# Nanobody substitutions at the surface of the WbuC cupin domain

The target is the cupin domain of WbuC, a cupin fold metalloprotein from Enterobacteriaceae. Its binding site combines a largely hydrophobic patch of β-strands with loops carrying aromatic, polar and charged side chains.

Target sequence: MTFKLLDFNLNNELKANAKKNERLRYHLNLHGSYNESVQRIIISLMRGTYIPPHYHEFKYQWEYFNVISGNICVIIFDQNGTVIEKFKLGQNTGAYGVEFSSNTIHTILCESEHSIILELKEGPFIPSKAKVIPSWAPDEQYCTYSRAEIVSVLEKIKPGQNLPEALLEQEL

Starting nanobody, 116 residues: EVQLVESGGGLVQPGRSLTLSCAASGFTVSKYAMGWYRQAPGKQRELVAAIVDTMTQYADSVKGRFTISRDNAKNSIYLQMNSLRPEDTALYYCAAEQVFHWDFYWGQGTQVTVSS

The predicted pose of the binder on its target:
Amino acid sequence: MTFKLLDFNLNNELKANAKKNERLRYHLNLHGSYNESVQRIIISLMRGTYIPPHYHEFKYQWEYFNVISGNICVIIFDQNGTVIEKFKLGQNTGAYGVEFSSNTIHTILCESEHSIILELKEGPFIPSKAKVIPSWAPDEQYCTYSRAEIVSVLEKIKPGQNLPEALLEQEL
Amino acid sequence: EVQLVESGGGLVQPGRSLTLSCAASGFTVSKYAMGWYRQAPGKQRELVAAIVDTMTQYADSVKGRFTISRDNAKNSIYLQMNSLRPEDTALYYCAAEQVFHWDFYWGQGTQVTVSS
């Protein structure tokens, strides 16, 4: 195969797949195996998806995001779950991408109905060096808060506010 | 709905063996990175063993004692734990982690306690 075209028909398929996924997101690996040195991932997000805050602990594990369509909000946390940065990427934001060094705790929100992002990572995939989810981050599966509650808090949270505390205040 | 159900934990004496089982539903285990993780009180959750396609990986502390395996017909993974030590005492979780996917699917965990 000499090339693989990434076009609007693919984006429509990825949107449909994200919409029917119970977690409201879907991804397509462009790499053919986990052993490739450059991992290229197309990520399809519906508004309402919850991606737990996470980071990568080894120095070579930078992460690159580029918005292909739609709008996302990036949130960066310190070790205790306090927001240190919050900013937008995509159409009409003046910014289209971001690169994180390792140990940068982050998540993203889909602000438009649907977004497509390109993620680049250095491979190969090594199971023992997979992403780390901080203990204060709500578990997507086993958590007392619904996805909608968590996303609502993340949409409103501002730099200087602590996610665990904001979730407790929402409960009360 | 994705579910992972662990079983096989318990109280055992040092030097003995246990087999943990994880039955998966809602997805096909052969299509995902599967693993066993453990969390001891006051410590972070750590990878014990992983299997993806035909590759296996083990934490250094368990190499030669623990073996991960997969049964595609039963849609399950297993952890054979031999020569158990008190330091192996932890809550053991089955996990499905898609390669470079942000989704984690966890079981509830099964307790392994190794003491005299």
């Amino acid at each position: 195969m000499t090339f693989k075209l990434l076009d609007f028909n693919l984006n429509n398929e990825l949107k449909a797949n994200a919409k029917k996924n119970e977690r409201l997101r879907y991804h397509l690996n462009l790499h053919g195996s986990y052993n490739e040195s450059v991992q290229r991932i197309i990520i399809s997000l519906m508004r309402g998806t919850y991606i737990p805050p996470h980071y990568h602990e080894f120095k070579y594990q930078w992460e690159y995001f580029n918005v292909i369509s739609g709008n996302i909000c990036v949130i960066i946390f310190d070790q205790n779950g306090t927001v240190i940065e919050k900013f937008k990427l995509g159409q009409n934001t003046g910014a289209y991408g971001v690169e994180f060094s390792s140990n940068t705790i982050h998540t993203i929100l889909c602000e438009s109905e649907h977004s497509i992002i390109l993620e680049l990572k250095e491979g190969p995939f090594i199971p023992s060096k997979a992403k780390v989810i901080p203990s204060w981050a709500p578990d997507e599966q086993y958590c007392t808060y619904s996805r909608a509650e968590i996303v609502s808090v993340l949409e409103k949270i501002k730099p200087g506010q602590n996610l665990p505390e904001a979730l407790l205040e929402q409960e009360l | 709905e994705v579910q992972l159900v662990e079983s096989g934990g318990g109280l055992v004496q040092p030097g003995r063996s246990l087999t943990l089982s994880c039955a998966a539903s809602g997805f096909t285990v052969s299509k995902y990175a599967m693993g066993w993780y453990r969390q001891a009180p006051g410590k972070q959750r750590e990878l014990v063993a992983a299997i993806v396609d035909t590759m296996t990986q083990y934490a250094d502390s368990v190499k030669g004692r623990f073996t991960i395996s997969r049964d595609n017909a039963k849609n399950s993974i297993y952890l054979q734990m031999n020569s158990l030590r008190p330091e192996d005492t932890a809550l053991y979780y089955c996990a499905a982690e898609q390669v470079f996917h942000w989704d984690f699917y966890w079981g509830q965990g099964t307790q392994v306690t190794v003491s005299s």

Numbering is sequential along each chain and follows no antibody scheme. Every structure and outcome here comes from computational prediction, with no assay behind it.

In the starting model, the binder's CDR3 sets W102 against target I43, I51, H54, F65, I108 and E119. CDR2 meets the target loops at Y34, P127 and S128, while the backbone of framework residue W106 hydrogen-bonds to target Q141 and Y142. Each trial makes substitutions in the parent sequence, meaning the best binder so far, and is compared with it.

## Trial 1: E97T/V99I/H101V/D103T

Relative to the parent sequence, E97T/V99I/H101V/D103T is predicted to be detrimental to binding. In the parent CDR3, E97 grazes target A130, V99 rests on target F125, H101 hydrogen-bonds to target H27, and D103 forms salt bridges with target R23 and R25. The variant cannot be placed reliably, and no single substitution can take the blame.

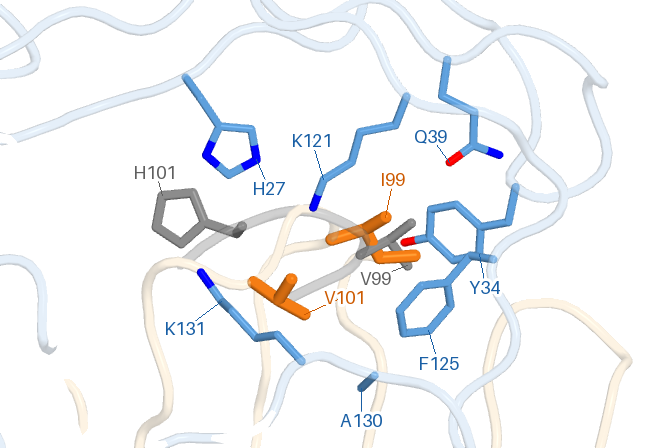
H101V and V99I near target H27 and F125, with old side chains in gray, new ones in orange and target residues in blue. These views use one predicted model apiece and draw its polar contacts as dashes; the text goes by what most predictions agree on, which may be fewer bonds.

## Trial 2: Q57I/Q98N/W102N/F104E

Under Q57I/Q98N/W102N/F104E, the modelled interface becomes weaker. Isoleucine cannot reproduce the side-chain hydrogen bonds from Q57 to target S128, and the binder gives up both the W102 indole and the F104 ring that lies against target K131 and I133. Q98 only brushes target H27. Lost aromatic packing is a plausible cost, but the new pose is uncertain.

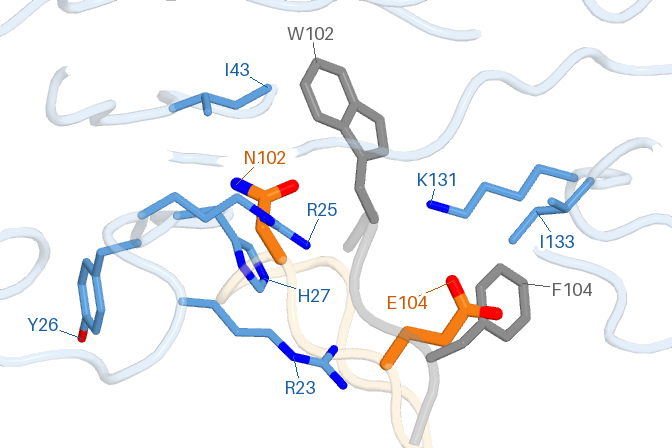
W102N and F104E, overlaid on the parent pose, near target I43, K131 and I133.

## Trial 3: V99L/H101F/D103Y/F104I

Taken as a set, V99L/H101F/D103Y/F104I appears to disfavor binding in the prediction. It replaces the polar side chains facing target H27, R23 and R25 with large rings and reshapes the contacts with target F125, K131 and I133. Crowding is possible, though there is no dependable structure to confirm it.

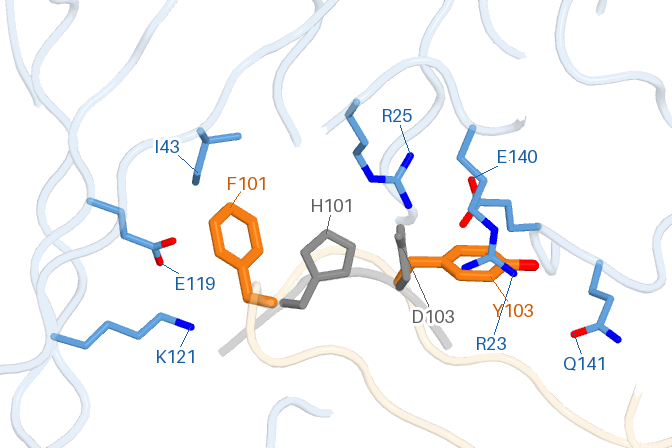
H101F and D103Y, overlaid on the parent pose, near target R23, R25, I43 and E140.

## Trial 4: D103I

If we introduce D103I, we can expect looser binding. The binder's aspartate has mixed surroundings, pairing with target R23 and R25 while sitting close to the like charge of target E140. Isoleucine removes the charge and adds a bulky, β-branched group. With the pose unresolved, this trial cannot separate those effects.

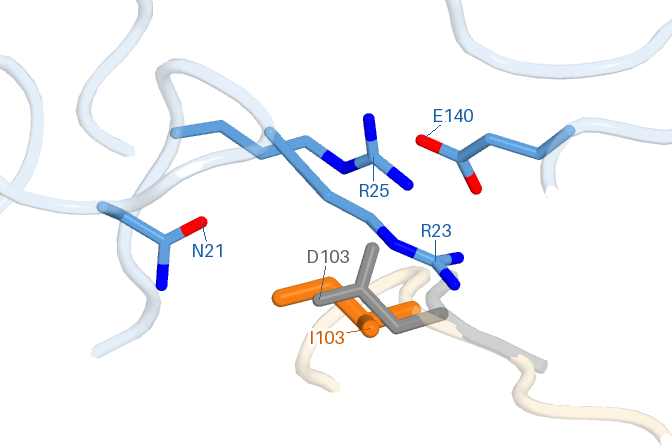
D103I among target N21, R23, R25 and E140.

## Trial 5: M55L

M55L is predicted to be about neutral for binding, so the parent sequence stays. This CDR2 methionine skims target P127, whereas leucine skims target N35, and framework L47 loses its contact with target P127. The position seems too peripheral for a conservative swap to matter much.

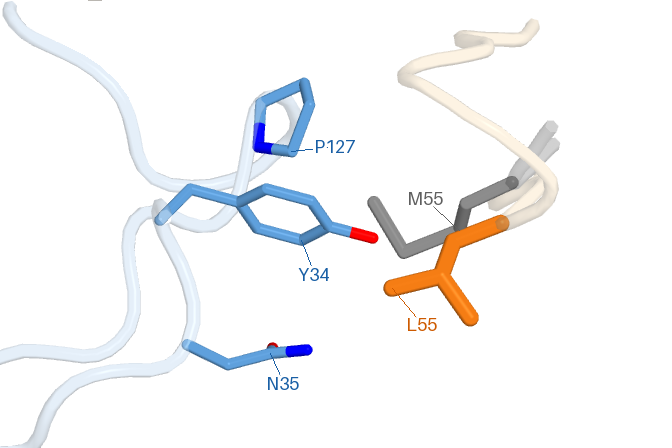
M55L beside target Y34, N35 and P127.

## Trial 6: V52K

Under V52K, the interface is computed to weaken. V52, in CDR2, lies against the ring of target Y34. A long, charged lysine is probably a poor replacement at this compact nonpolar contact, although the prediction does not settle where it goes.

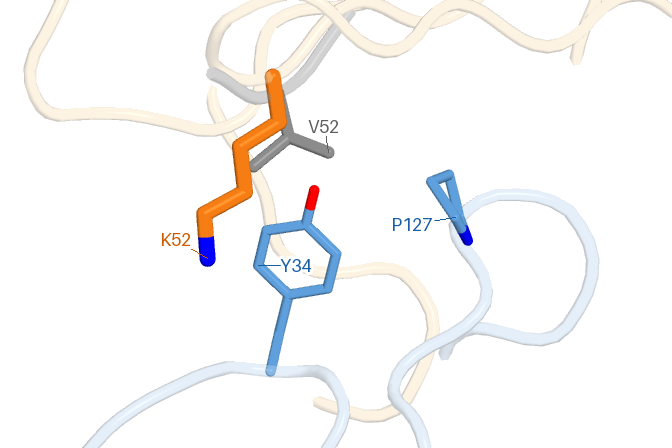
V52K, overlaid on the parent pose, beside target Y34 and P127.

## Trial 7: D53R/W102N/D103W/F104M

Together, D53R/W102N/D103W/F104M appears to disfavor binding in the model. D53 makes only glancing contact with target Y34, but the other substitutions rewrite the stretch of CDR3 that meets the target's hydrophobic patch, R23 and R25. A tryptophan one position along does not rescue this combination, which has no well-defined pose.

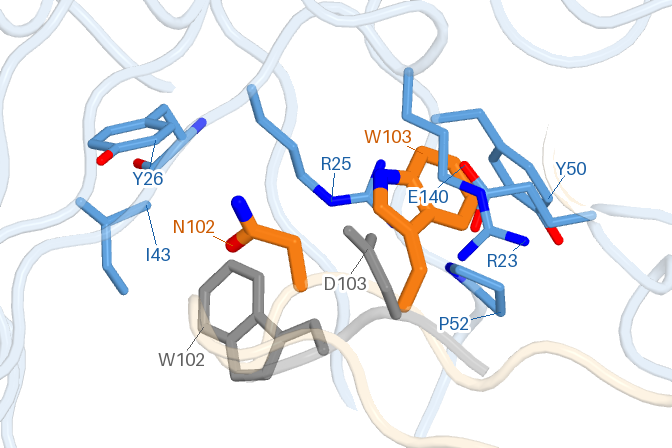
W102N and D103W, overlaid on the parent pose, near target R23, R25, I43 and E140.

## Trial 8: M55I

With M55I, predicted binding holds about steady, and the substitution is not kept. Like leucine, isoleucine trades a light touch on target P127 for one on target N35. Binder F104 also loses its packing against target K131, with little net effect.

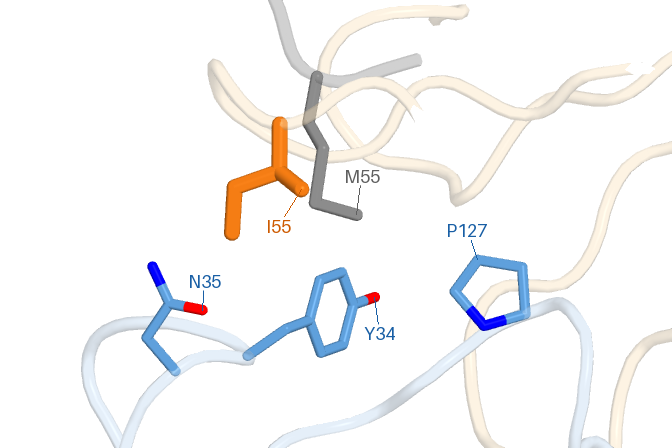
M55I beside target Y34, N35 and P127.

## Trial 9: D53N/M55R/E97Y/Y105L

Compared with the parent sequence, D53N/M55R/E97Y/Y105L is expected to harm binding. Binder D53, M55 and E97 are marginal contacts, while Y105 rests against target R23. Losing that ring or adding bulk at the margins could be responsible, but the variant's placement is too uncertain to say.

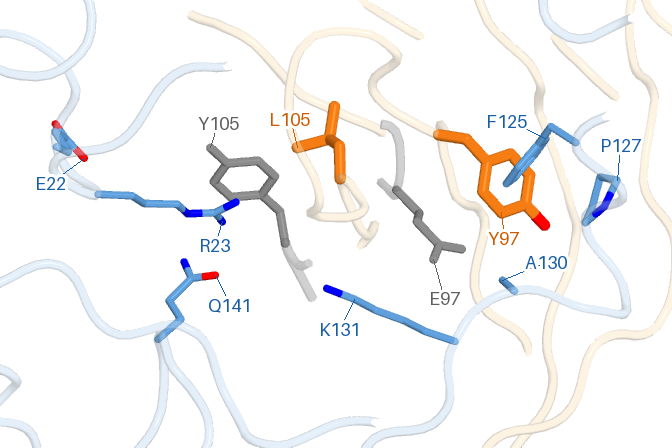
E97Y and Y105L near target R23, F125, A130 and K131.

## Trial 10: V52E/M55V/W102H/F104S

Under V52E/M55V/W102H/F104S, the predicted interface is weaker. A charge replaces the valine facing target Y34, and the binder's aromatics at 102 and 104 give way to smaller, more polar groups. Less nonpolar surface is presumably buried, though no trustworthy pose shows which change matters.

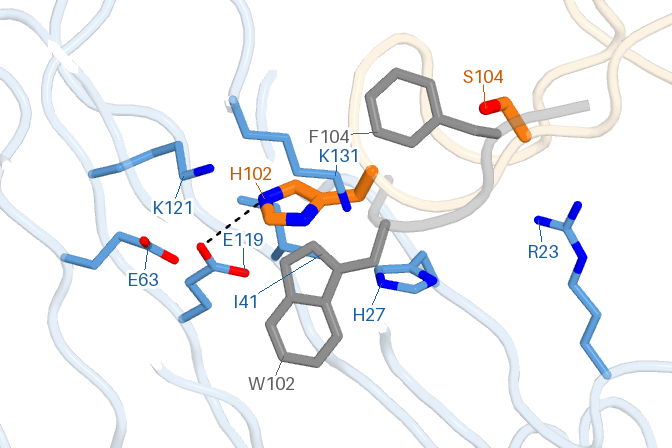
W102H and F104S near target R23, H27, E119 and K131.

## Trial 11: V52A/F100Y/F104Q/Y105D

As a group, V52A/F100Y/F104Q/Y105D is computed to disfavor binding. F100, which contacts target Q39, I41, K121 and F125, gains a hydroxyl. The other substitutions trim side chains that lie against target Y34, K131, I133 and R23. The complex is poorly determined, so the individual effects remain unknown.

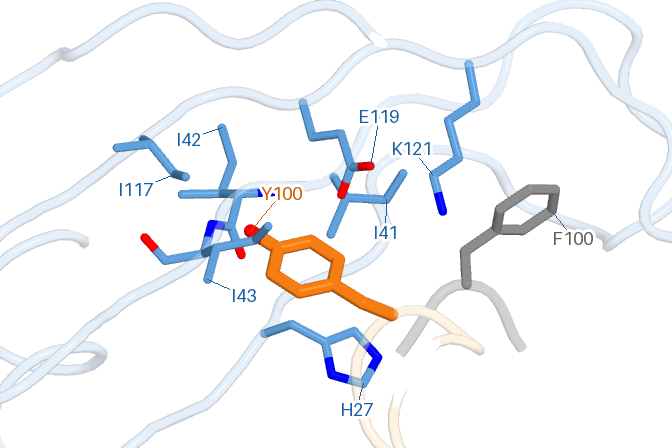
F100Y, overlaid on the parent pose, near target H27, I41, I43 and K121.

## Trial 12: Y105T

If we introduce Y105T, the prediction is looser binding. Tyrosine offers target R23 a broad aromatic face, generally a good partner for arginine. Threonine is probably too short to replace it, an inference from the parent structure because the variant has no reliable pose.

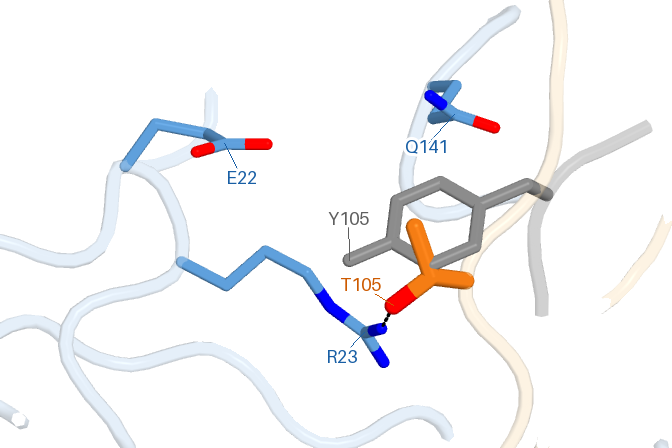
Y105T beside target E22, R23 and Q141.

## Trial 13: D103G

D103G is predicted to benefit binding, and it enters the parent sequence. Glycine gives up the salt bridges to target R23 and R25, removes the like charge near target E140, and only grazes its neighbors. Elsewhere, binder E97 gains a salt bridge with target K131, and D53 gains a hydrogen bond to the backbone of target Y34. Binder F100 leaves target Q39, K121 and F125 and picks up target N21.

Charge relief alone cannot explain this, since D103I also removes the acid. More likely, glycine's small size and backbone freedom let CDR3 settle differently.

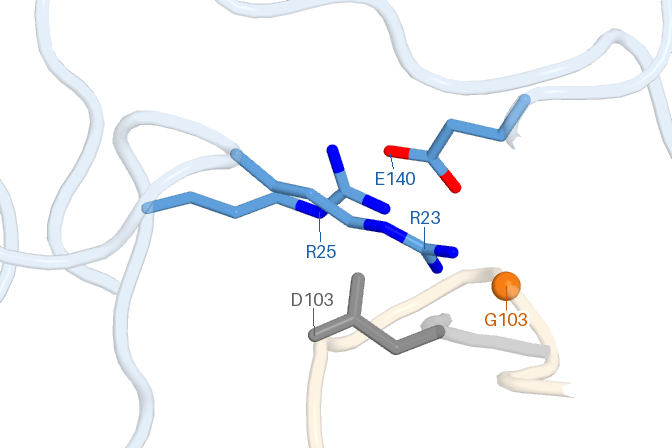
D103G beside target R23, R25 and E140.

## Trial 14: F100E

Under F100E, the modelled interface becomes stronger, and the substitution is carried forward. In the parent sequence, F100 now lies against target N21 and R23, a polar setting for a phenyl ring. Glutamate keeps that packing, reaches target R25, and adds a hydrogen bond to target N21 and a salt bridge with target R23. This better chemical match probably explains the gain.

Other contacts shift too. Binder Y105 gains a hydrogen bond to target R23 while leaving target Q141, and a backbone hydrogen bond to target H27 passes from binder Q98 to H101.

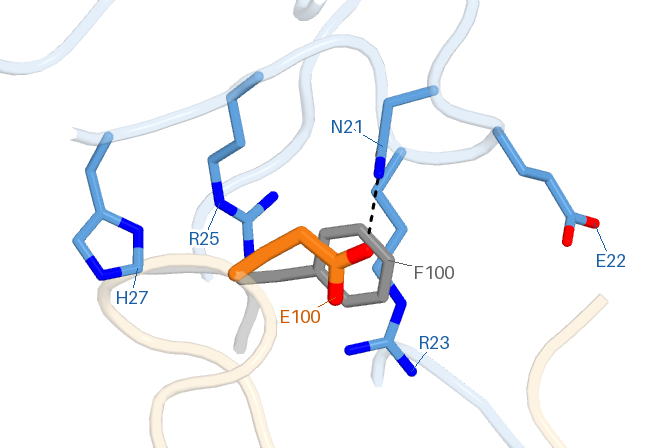
F100E near target N21, R23 and R25.

## Trial 15: H101L

Taken on its own, H101L is predicted to disfavor binding and is not kept. The histidine lies against target H27, I41 and I43 and hydrogen-bonds to target E119. Leucine instead runs along target R25, Y26 and H27, losing both isoleucines, the E119 bond and the backbone bond to H27. Its binder neighbor E100 also loses its hold on target N21 and its packing against target R23, suggesting that the disturbance spreads along the loop.

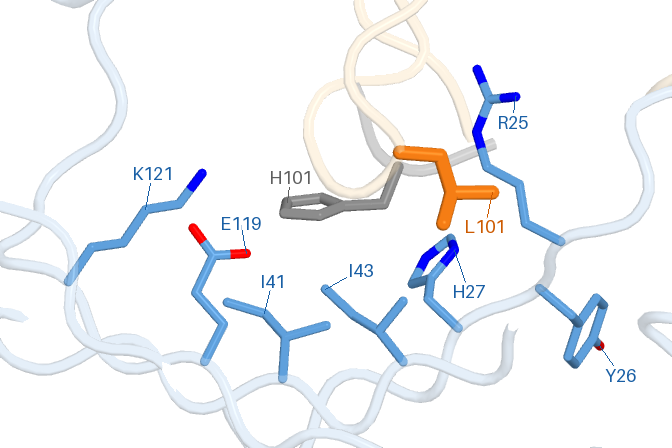
H101L among target R25, H27, I41, I43 and E119.

## Trial 16: Q57R

If we introduce Q57R, we can expect much looser binding. Q57, in CDR2, rests on target I126 and P127 and hydrogen-bonds to both the backbone and side chain of target S128. Arginine is longer and its side chain cannot accept hydrogen bonds, so it plausibly breaks this arrangement. No convincing pose emerges to check that.

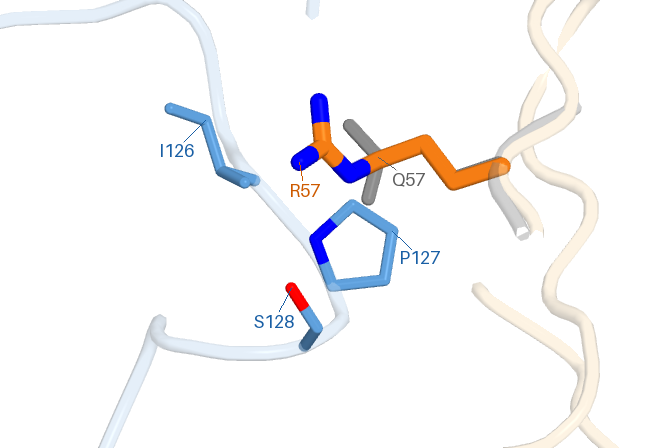
Q57R beside target I126, P127 and S128.

## Trial 17: D53L/Q57H/F104S/Y105F

Relative to the parent sequence, D53L/Q57H/F104S/Y105F is predicted to be strongly detrimental. It removes the groups through which D53 and Y105 hydrogen-bond to target Y34 and R23, alters the partner of target S128, and takes a ring away from target K131. These losses may add up, but the variant cannot be positioned with confidence.

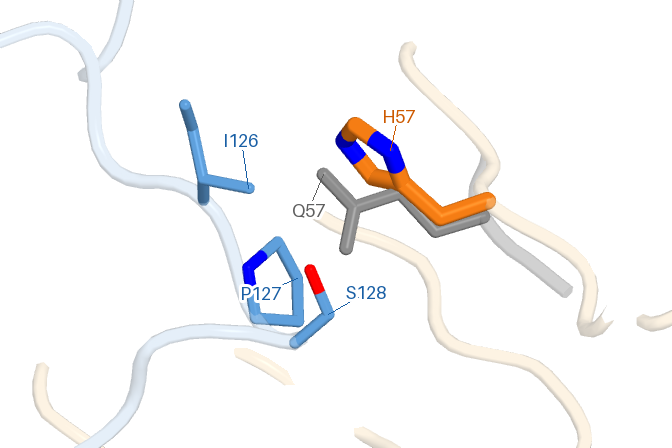
Q57H beside target I126, P127 and S128.

## Trial 18: D53E/Q57E/H101L/F104Y

Under D53E/Q57E/H101L/F104Y, the computed interface becomes stronger, and all four substitutions are kept. E53 retains the bond to the backbone of target Y34 and adds one to target S33. E57 preserves the hydrogen bonds to target S128, and Y104 contacts target I133 as well as K131. Binder W102 gains packing against target R25, while M55 leaves target Y34 and N35.

L101 now contacts target I41 and I43, which it misses when introduced alone. Its fit therefore seems to depend on the accompanying changes, and no one substitution can be credited with the gain.

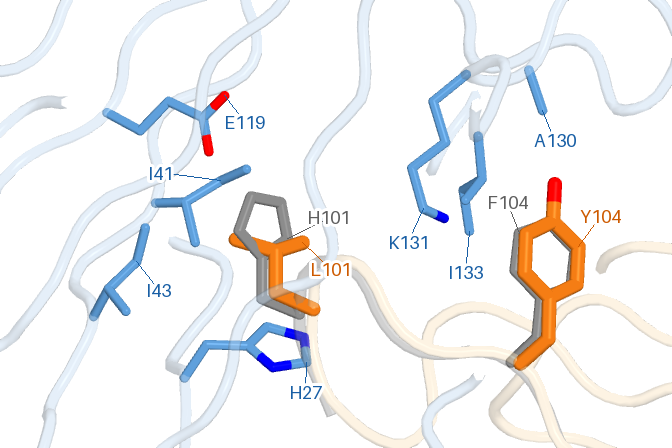
H101L and F104Y near target H27, I41, I43, K131 and I133.

## The final design: D53E/Q57E/F100E/H101L/D103G/F104Y

The best design combines the substitutions of trials 13, 14 and 18. It is predicted to bind far better than the starting nanobody, with moderate confidence in the modelled interface.

Final sequence: EVQLVESGGGLVQPGRSLTLSCAASGFTVSKYAMGWYRQAPGKQRELVAAIVETMTEYADSVKGRFTISRDNAKNSIYLQMNSLRPEDTALYYCAAEQVELWGYYWGQGTQVTVSS

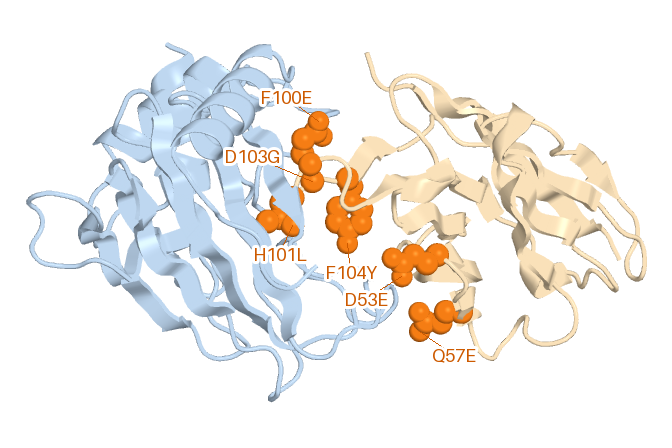
The final complex, with the target in pale blue, the binder in pale orange and side chains that differ from the start as orange spheres.

## What this target wants from a binder

The predictions favor a CDR3 with tryptophan at 102, against target I43, I51, H54, F65 and I108. Every replacement fares worse, although none is tested alone. At binder 103 they favor glycine, apparently because room or flexibility is worth more than the original salt bridges. With that glycine present, glutamate at 100 suits target N21 and R23.

Position 101 seems to need contact with target I41 and I43, which histidine supplies and leucine supplies only in combination. The better designs also keep phenylalanine or tyrosine at 104 against target K131, tyrosine at 105 against target R23, and E97 paired with target K131.

In CDR2, the favored designs have a compact hydrophobic residue at 52 against target Y34, an acid at 53 bonding to the same loop, and glutamine or glutamate at 57 for target S128. Position 55 tolerates leucine or isoleucine without benefit.

The predictions argue against lysine at 52, isoleucine at 103, threonine at 105 and especially arginine at 57. They also disfavor every tested combination that strips the aromatic ring from 102, 104 or 105.